# A nanobody against a Pseudoalteromonas HMA domain

Target, an HMA domain-containing protein from an unclassified Pseudoalteromonas (possibly just one domain of it): MMKFNVANMSCDHCTAAIAKSLFALDEDAKLTFDVAHSSVSIESKLSVEEVTAAIKEAGYDASEAKVSCCSPSNSCH

Starting binder, a 120-residue nanobody: QVQLQESGGGLVQAGGSLRLSCAASGSLSGMLLVGWYRQAPGKEREQVAGISIIGRTRYADSVKGRFTISRDNDTVYLQMNSLKPEDTAVYYCAASLSYTRNFAFPNAYWGQGTQVTVSS

Co-folded model of the target and the binder:
Amino acid sequence: MMKFNVANMSCDHCTAAIAKSLFALDEDAKLTFDVAHSSVSIESKLSVEEVTAAIKEAGYDASEAKVSCCSPSNSCH
Amino acid sequence: QVQLQESGGGLVQAGGSLRLSCAASGSLSGMLLVGWYRQAPGKEREQVAGISIIGRTRYADSVKGRFTISRDNDTVYLQMNSLKPEDTAVYYCAASLSYTRNFAFPNAYWGQGTQVTVSS
């Protein structure tokens, strides 16, 4: 499972555009949007690079977030 | 927060048609999965139909060929044709920011329900 932080994900059209871009590449993807935290969780055959590119094609900048905020690196994104 | 309101229910004779509508207080355009459930007296709530943001649909076997789900930016519809007495139930609209291929609705927003009664 991949989780992404998505810049400027503040409106209804953002989730629609991102979802449609991802479904064009993997129609079987599992998606969960969290608009309040500007994030999307993705379970897919696509790589992190492919998902990042798909979100960028939808018009949004994205970076992968850690699935666990309490990793040994102490990074929470 | 999304609030959903169903309309279009009522009393209809067997063989008749009804069109249900579900409107959101905000917008449905960002919901990955929207659909309809129903609950008859003494039975568990069951999924009737779902439609994804890209137009993929799923129907319960008991309604295939008779019911059609559709959506636009602010509303989801359920066209119910060839109605039978066993279709009598409270029909609920549901919407989710999650999508899976099995059309599960985790953490869905729910409407309050609209009664559909089909008389013989």

## The site

The target offers a helical face (Thr15, Ala16, Ala19, Lys20, Phe23), a strand (Lys30 to Phe33), and acidic loop residues at Asp12, Glu27 and Asp28. The binder's CDR1 sits near Asp12 and Thr15, CDR2 covers Phe23 and reaches the acidic pair, and CDR3 runs along the strand.

All structures and outcomes here are computed, not measured, and may be mistaken. Numbering is sequential along each chain, with no antibody scheme. Every swap is in the binder and is judged against the current lead, initially the starting design.

## CDR1 and CDR3 contacts

Step 1. p.Ser27Thr/p.Gly30Arg/p.Arg101Ser is likely detrimental to binding, relative to the current lead. In the lead, binder Ser27 hydrogen-bonds to target Asp12, the Gly30 backbone bonds to target Thr15, and Arg101 forms a salt bridge with target Asp28. The variant has no reliable pose. Added bulk in CDR1 and the lost charge are both plausible causes.

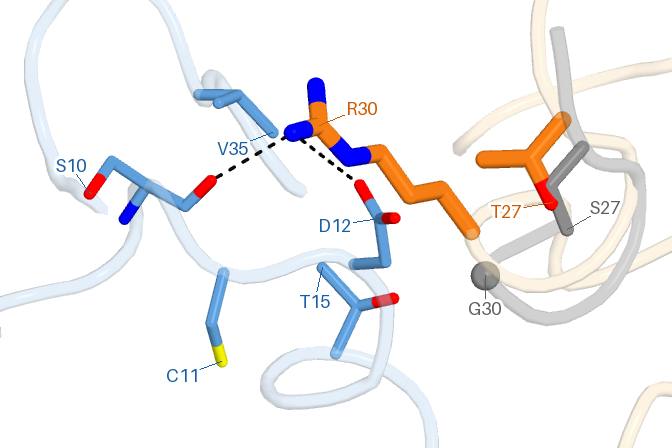
p.Gly30Arg and p.Ser27Thr near target Asp12 and Thr15, with old side chains gray, new ones orange and target residues blue. Throughout, dashed lines are the polar contacts of just the one model drawn; only those that persist from model to model count as bonds in the text.

Step 2. The predicted verdict on p.Ser98Val is greatly reduced binding. Binder Ser98 rests against target Thr32 and hydrogen-bonds to it. Valine has no hydroxyl, but with the variant's placement uncertain, the missing bond is only a suspect, and only in this background.

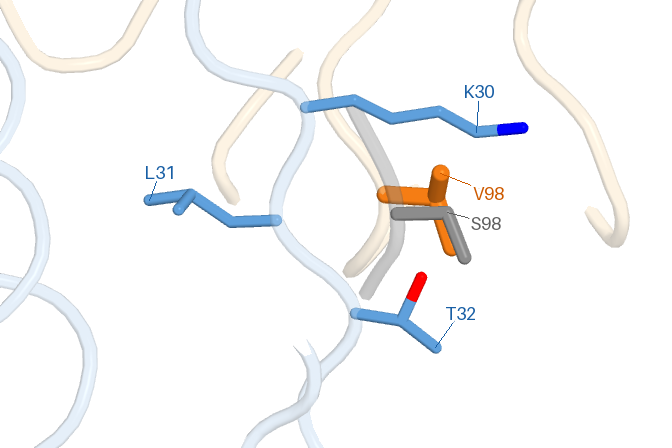
p.Ser98Val beside target Lys30, Leu31 and Thr32.

Step 3. p.Gly30Ser/p.Leu32Val/p.Leu97Lys is a large predicted loss for binding. Binder Leu32 fills a hydrophobic patch of target Ala19, Leu31 and Phe33, while Leu97 pairs its backbone with target Phe33. No dependable complex emerges. Valine may underfill the patch and lysine brings charge near it, though the Gly30 swap could also contribute.

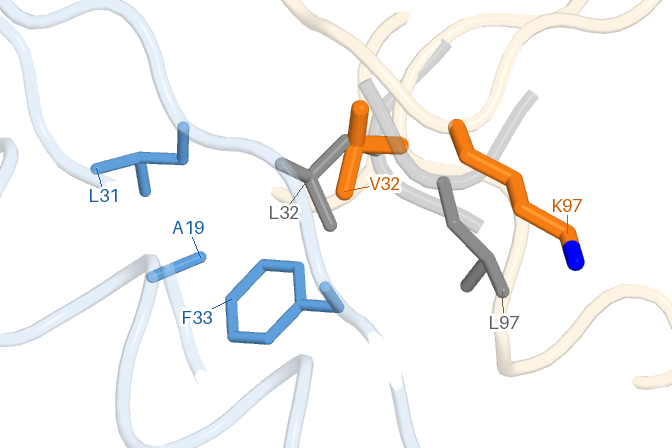
p.Leu32Val and p.Leu97Lys near target Ala19, Leu31 and Phe33.

## The helical face

Step 4. Under p.Ile53Leu/p.Ile54Ser/p.Arg56Glu, predicted affinity goes down sharply. Both binder isoleucines lean on target Phe23, with Ile53 also reaching Ala16 and Ile54 reaching Lys20. Binder Arg56 forms salt bridges with target Glu27 and Asp28. The new pose is unresolved, but serine offers less surface and glutamate would be expected to repel the acidic pair.

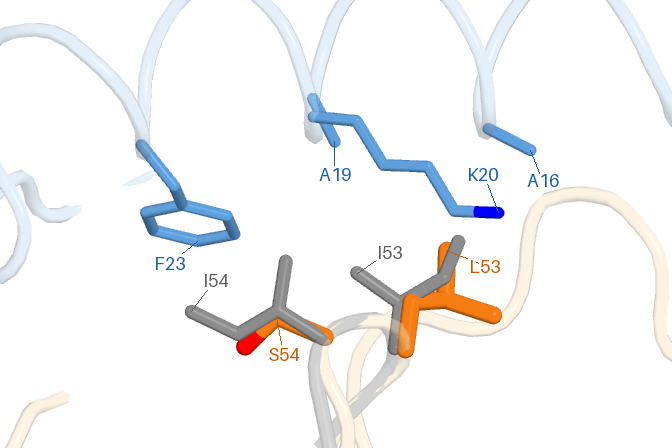
p.Ile53Leu and p.Ile54Ser, overlaid on the earlier design's pose, with target Ala16, Ala19, Lys20 and Phe23.

Step 5. p.Gly30Leu is likely very detrimental to binding. This single swap leaves no trustworthy pose. Binder Gly30 bonds to target Thr15 through its backbone, so a side chain may crowd that close approach or disfavor the loop shape glycine allows.

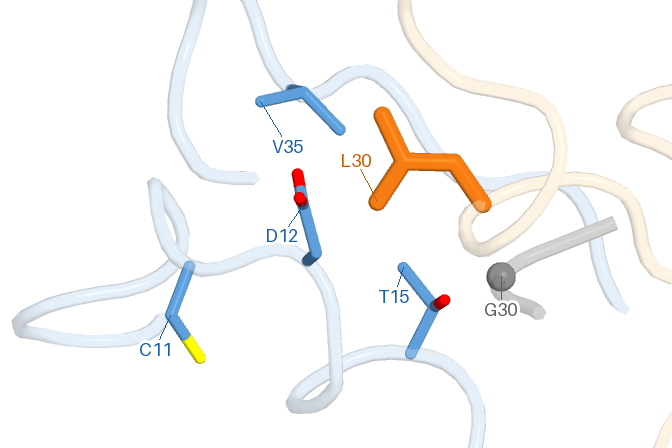
p.Gly30Leu near target Cys11, Asp12, Thr15 and Val35.

Step 6. The computed verdict on p.Ser27Tyr/p.Gly30Gln/p.Ile54Val is reduced binding. The swaps enlarge the binder residues facing target Asp12 and Thr15 and trim one touching Lys20 and Phe23. The model cannot place the variant with confidence. Losing Gly30 might suffice, given step 5, but it is not isolated here.

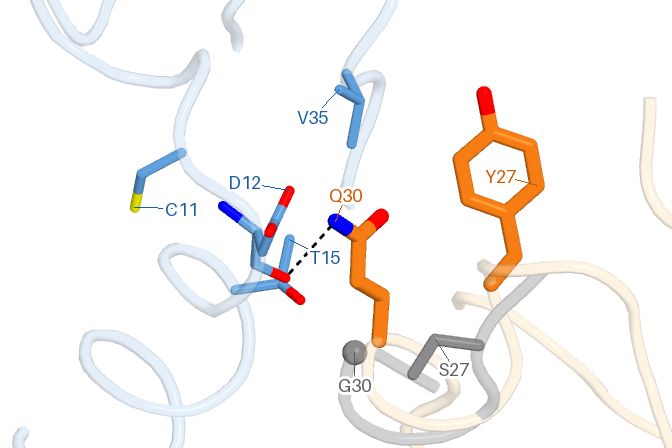
p.Gly30Gln and p.Ser27Tyr near target Asp12, Thr15 and Val35.

## The strand and the edges of the site

Step 7. p.Ile54Tyr/p.Tyr99Gln/p.Arg101Tyr is a heavy predicted loss for binding. In the lead, binder Tyr99 joins Ile54 against target Phe23 and pairs its backbone with target Leu31. Glutamine gives up that aromatic ring, and Tyr101 cannot form a salt bridge with target Asp28. With no settled pose, the blame cannot be divided.

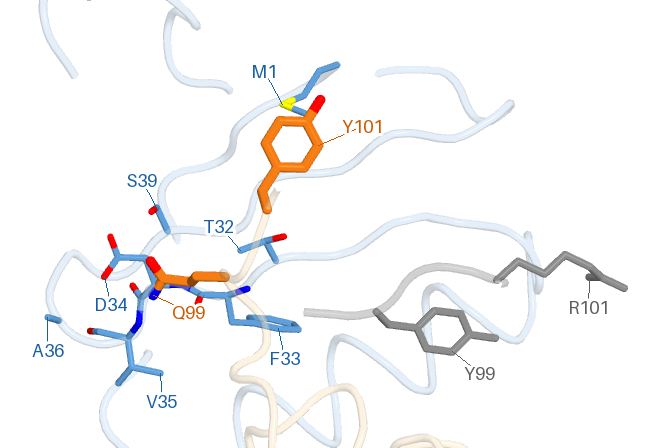
p.Tyr99Gln and p.Arg101Tyr, overlaid on the earlier design's pose, with target Thr32, Phe33, Asp34 and Val35.

Step 8. Under p.Ser27Thr/p.Ser98Thr/p.Thr100Arg, expected affinity falls steeply. The new threonines retain the hydroxyls that bond to target Asp12 and Thr32, yet the variant docks unconvincingly. Binder Thr100 touches target Lys30, so arginine there may bring like charges together, although this is not tested alone.

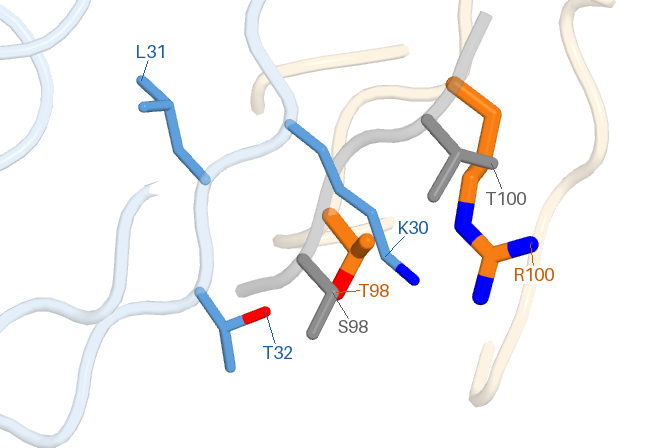
p.Ser98Thr and p.Thr100Arg beside target Lys30, Leu31 and Thr32.

Step 9. p.Thr100Asp is likely beneficial for binding, relative to the current lead. Binder Asp100 keeps the contact with target Lys30. A negative charge plausibly suits that neighbor, though no salt bridge appears. Binder Arg101 meanwhile loses its salt bridge and close contact with target Asp28, so the contacts do not fully explain the gain. Asp100 is carried forward.

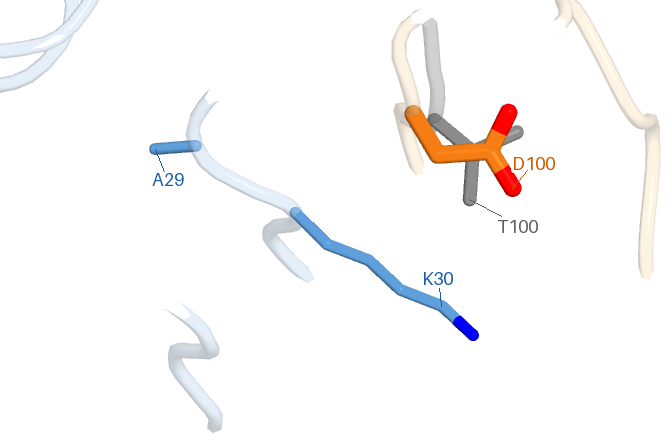
p.Thr100Asp beside target Ala29 and Lys30.

Step 10. The predicted verdict on p.Met31Phe is essentially unchanged binding. Neither side chain at this CDR1 position makes lasting contact with the target, which probably explains the indifference. The binder keeps Met31.

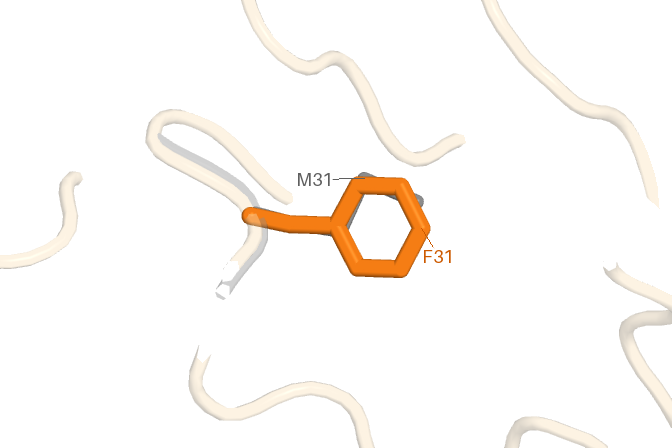
p.Met31Phe, with no target residue close enough to draw.

Step 11. p.Ser98Asp is a large computed loss for binding. The binder serine's contact and hydrogen bond with target Thr32 give way to an uncertain pose. A carboxylate may be costly to bury against the strand, and it also lands close in sequence to the binder's own Asp100.

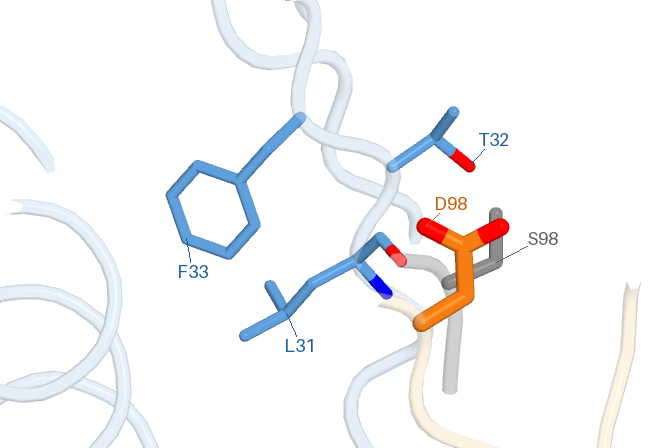
p.Ser98Asp beside target Leu31, Thr32 and Phe33.

## Around target Phe23

Step 12. Under p.Gly30Thr/p.Ile53Leu/p.Arg101Pro, predicted affinity goes down. Binder Thr30 touches target Asp12 but lacks glycine's backbone bond to Thr15. Leu53 keeps target Ala16 while trading Phe23 for Lys20, and binder Leu32 loses target Ala19. Pro101 meets target Asp28 and Lys30, where arginine only grazed Asp28. The new contacts apparently fail to repay the looser hold on the helix.

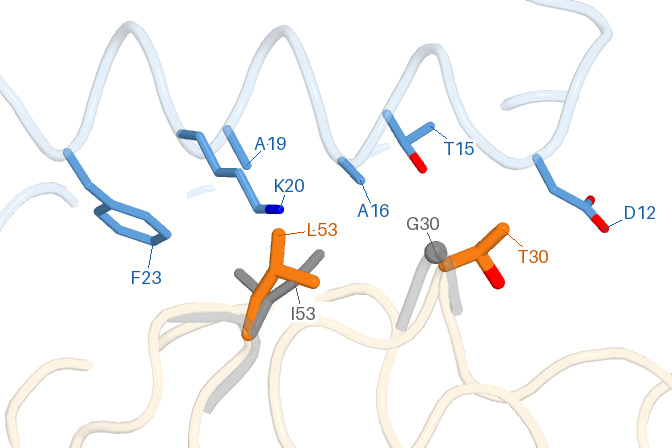
p.Ile53Leu and p.Gly30Thr with target Asp12, Thr15, Ala16, Lys20 and Phe23.

Step 13. p.Ile54His is likely highly beneficial for binding. In the current lead, binder Ile54 rests only on target Phe23. Histidine keeps that contact, extends to target Glu27 and hydrogen-bonds to its backbone. A ring with polar nitrogens seems well suited to this boundary between an aromatic residue and an acidic loop. His54 joins the lead.

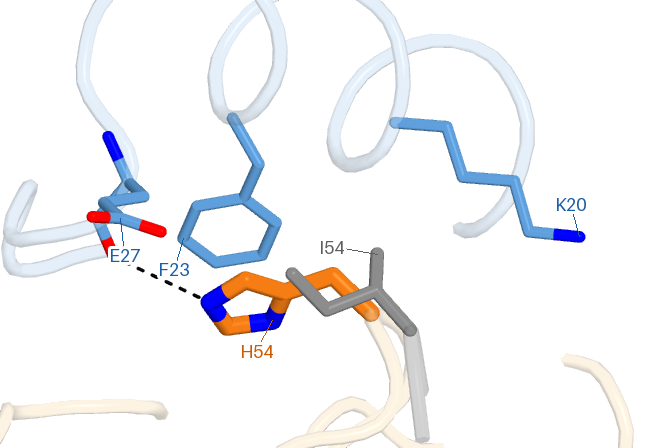
p.Ile54His with target Lys20, Phe23 and Glu27.

## CDR3 and its CDR1 neighbors

Step 14. The predicted verdict on p.Ser98Val, now alongside Asp100 and His54, is about unchanged binding. Valine stays against target Thr32 without the hydrogen bond, and binder Asp100 loses touch with target Lys30. The same swap was a large predicted loss in step 2, so the hydroxyl's importance seems to depend on the background. Perhaps a firmer hold elsewhere makes it dispensable. Ser98 stays for now.

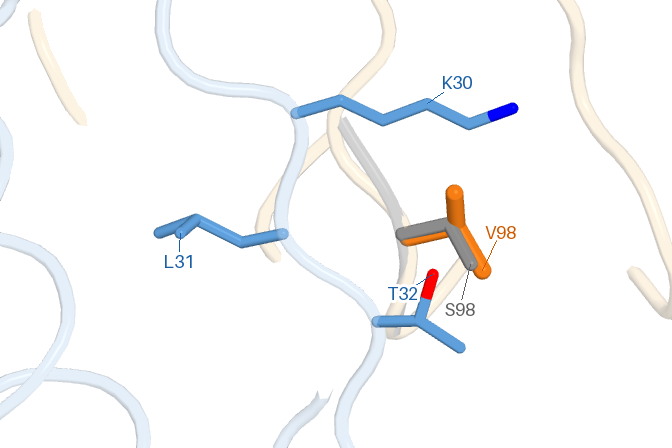
p.Ser98Val with target Lys30, Leu31 and Thr32.

Step 15. p.Leu97His is a predicted loss for binding. The backbone pairing with target Phe33 survives, but binder Gly30 loses its bond to target Thr15. The stiffer, more polar side chain may disturb the way CDR1 seats on the helix.

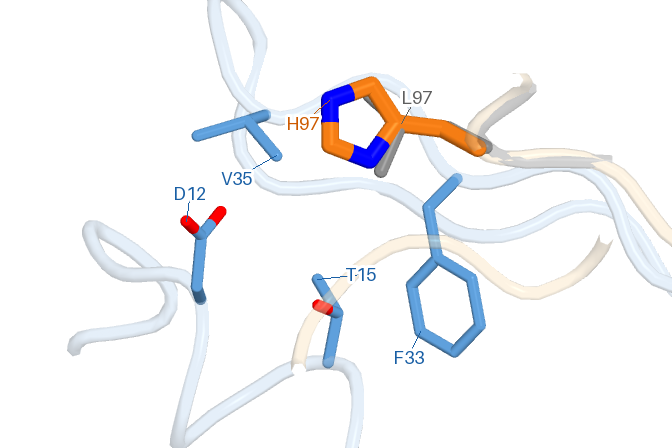
p.Leu97His among target Asp12, Thr15, Phe33 and Val35.

Step 16. Under p.Ser29Ala/p.Ser96Thr/p.Ser98Val, computed affinity goes up. Binder residue 29 stays peripheral, brushing target His13 and Ala16 instead of Asp12 and Ala16. Residue 96 has no persistent target contact before or after. Val98 again lies against target Thr32 without a hydrogen bond, and Asp100 again leaves target Lys30. Binder Leu97 gains contact with target Thr15, perhaps because the β-branched residues flanking it stiffen CDR3. All three swaps enter the lead.

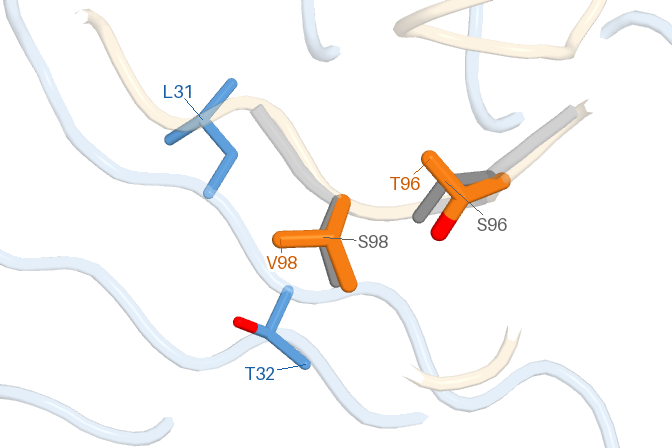
p.Ser98Val and p.Ser96Thr near target Leu31 and Thr32.

Step 17. The reversion p.Ala29Ser is likely neutral for binding. Serine only skims target Ala16, while alanine skims His13 as well. Since Val98 alone was also neutral, the previous gain may come from Thr96 or its combination with Val98, but Thr96 is never tested alone. Ala29 is retained.

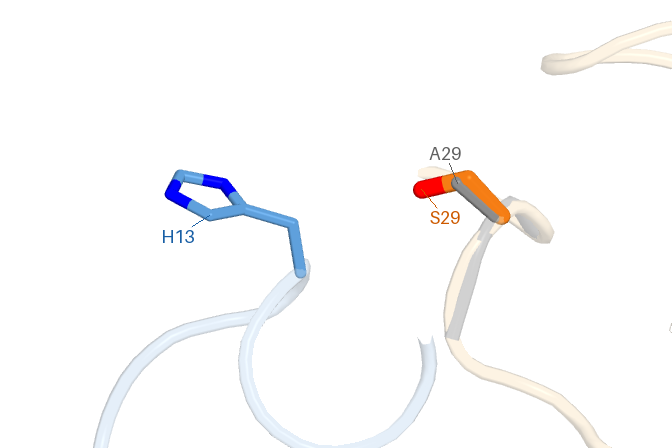
p.Ala29Ser near target His13.

## The Glu27–Asp28 loop

Step 18. The predicted verdict on p.His54Ser is much weaker binding. Serine scarcely reaches target Phe23 and gives up both the contact and the backbone bond with Glu27. Farther off, binder Leu32 loses target Ala19 and Leu97 loses target Thr15. Polarity alone seems insufficient here, and histidine's size may help seat the whole binder.

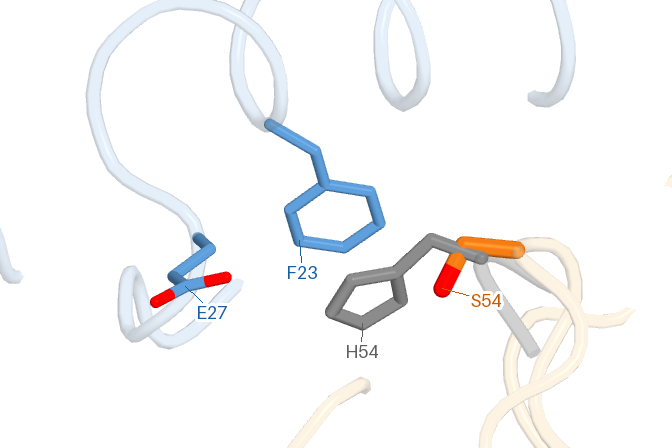
p.His54Ser with target Phe23 and Glu27.

Step 19. p.Arg56Lys is binding-neutral in the model. Lysine preserves the contact with target Glu27 and the salt bridges to Glu27 and Asp28, and binder Tyr99 picks up a contact with Asp28. Either cation appears to serve, and the lead keeps Arg56.

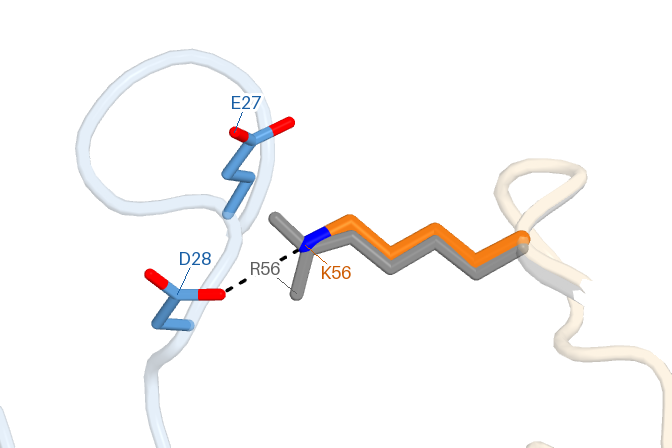
p.Arg56Lys facing target Glu27 and Asp28.

## The final design and what the target wants

The best design is the lead from step 16, carrying p.Ser29Ala/p.Ile54His/p.Ser96Thr/p.Ser98Val/p.Thr100Asp. It is predicted to bind far better than the start, with a confidently modelled interface.

Final sequence: QVQLQESGGGLVQAGGSLRLSCAASGSLAGMLLVGWYRQAPGKEREQVAGISIHGRTRYADSVKGRFTISRDNDTVYLQMNSLKPEDTAVYYCAATLVYDRNFAFPNAYWGQGTQVTVSS

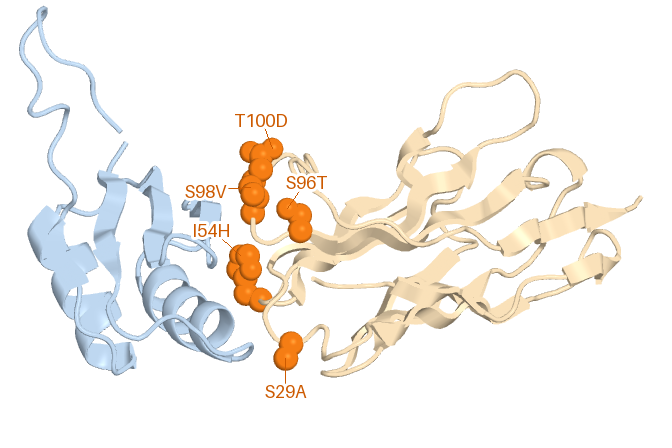
The whole final complex, with the target pale blue, the binder pale orange and side chains that differ from the start as orange spheres.

The predictions favor a hydrophobic center held by backbone hydrogen bonds. Binder Leu32 covers target Ala19, Leu31 and Phe33, while Ile53 and Tyr99 meet target Phe23. These three are changed only in combinations, so their individual worth is inferred. Binder Leu97 and Tyr99 pair with the target strand, and leucine is preferred to histidine at 97. Binder position 30 favors glycine, whose backbone bonds to target Thr15: every variant replacing it fares worse.

At the acidic loop, the clearest predicted gain is binder His54, which spans target Phe23 and Glu27. Arginine or lysine at 56 complements target Glu27 and Asp28. In CDR3, the predictions favor aspartate over threonine at 100, although its contact with target Lys30 does not persist. They accept serine or valine at 98 once Asp100 and His54 are present, and Thr96 may help indirectly. Binder positions 29 and 31 tolerate the swaps tried singly.

The predictions argue against a side chain at binder position 30, serine at 54, histidine at 97 and aspartate at 98. Less firmly, since the evidence comes from combined swaps, they discourage facing target Glu27 and Asp28 with an acid or target Lys30 with a base.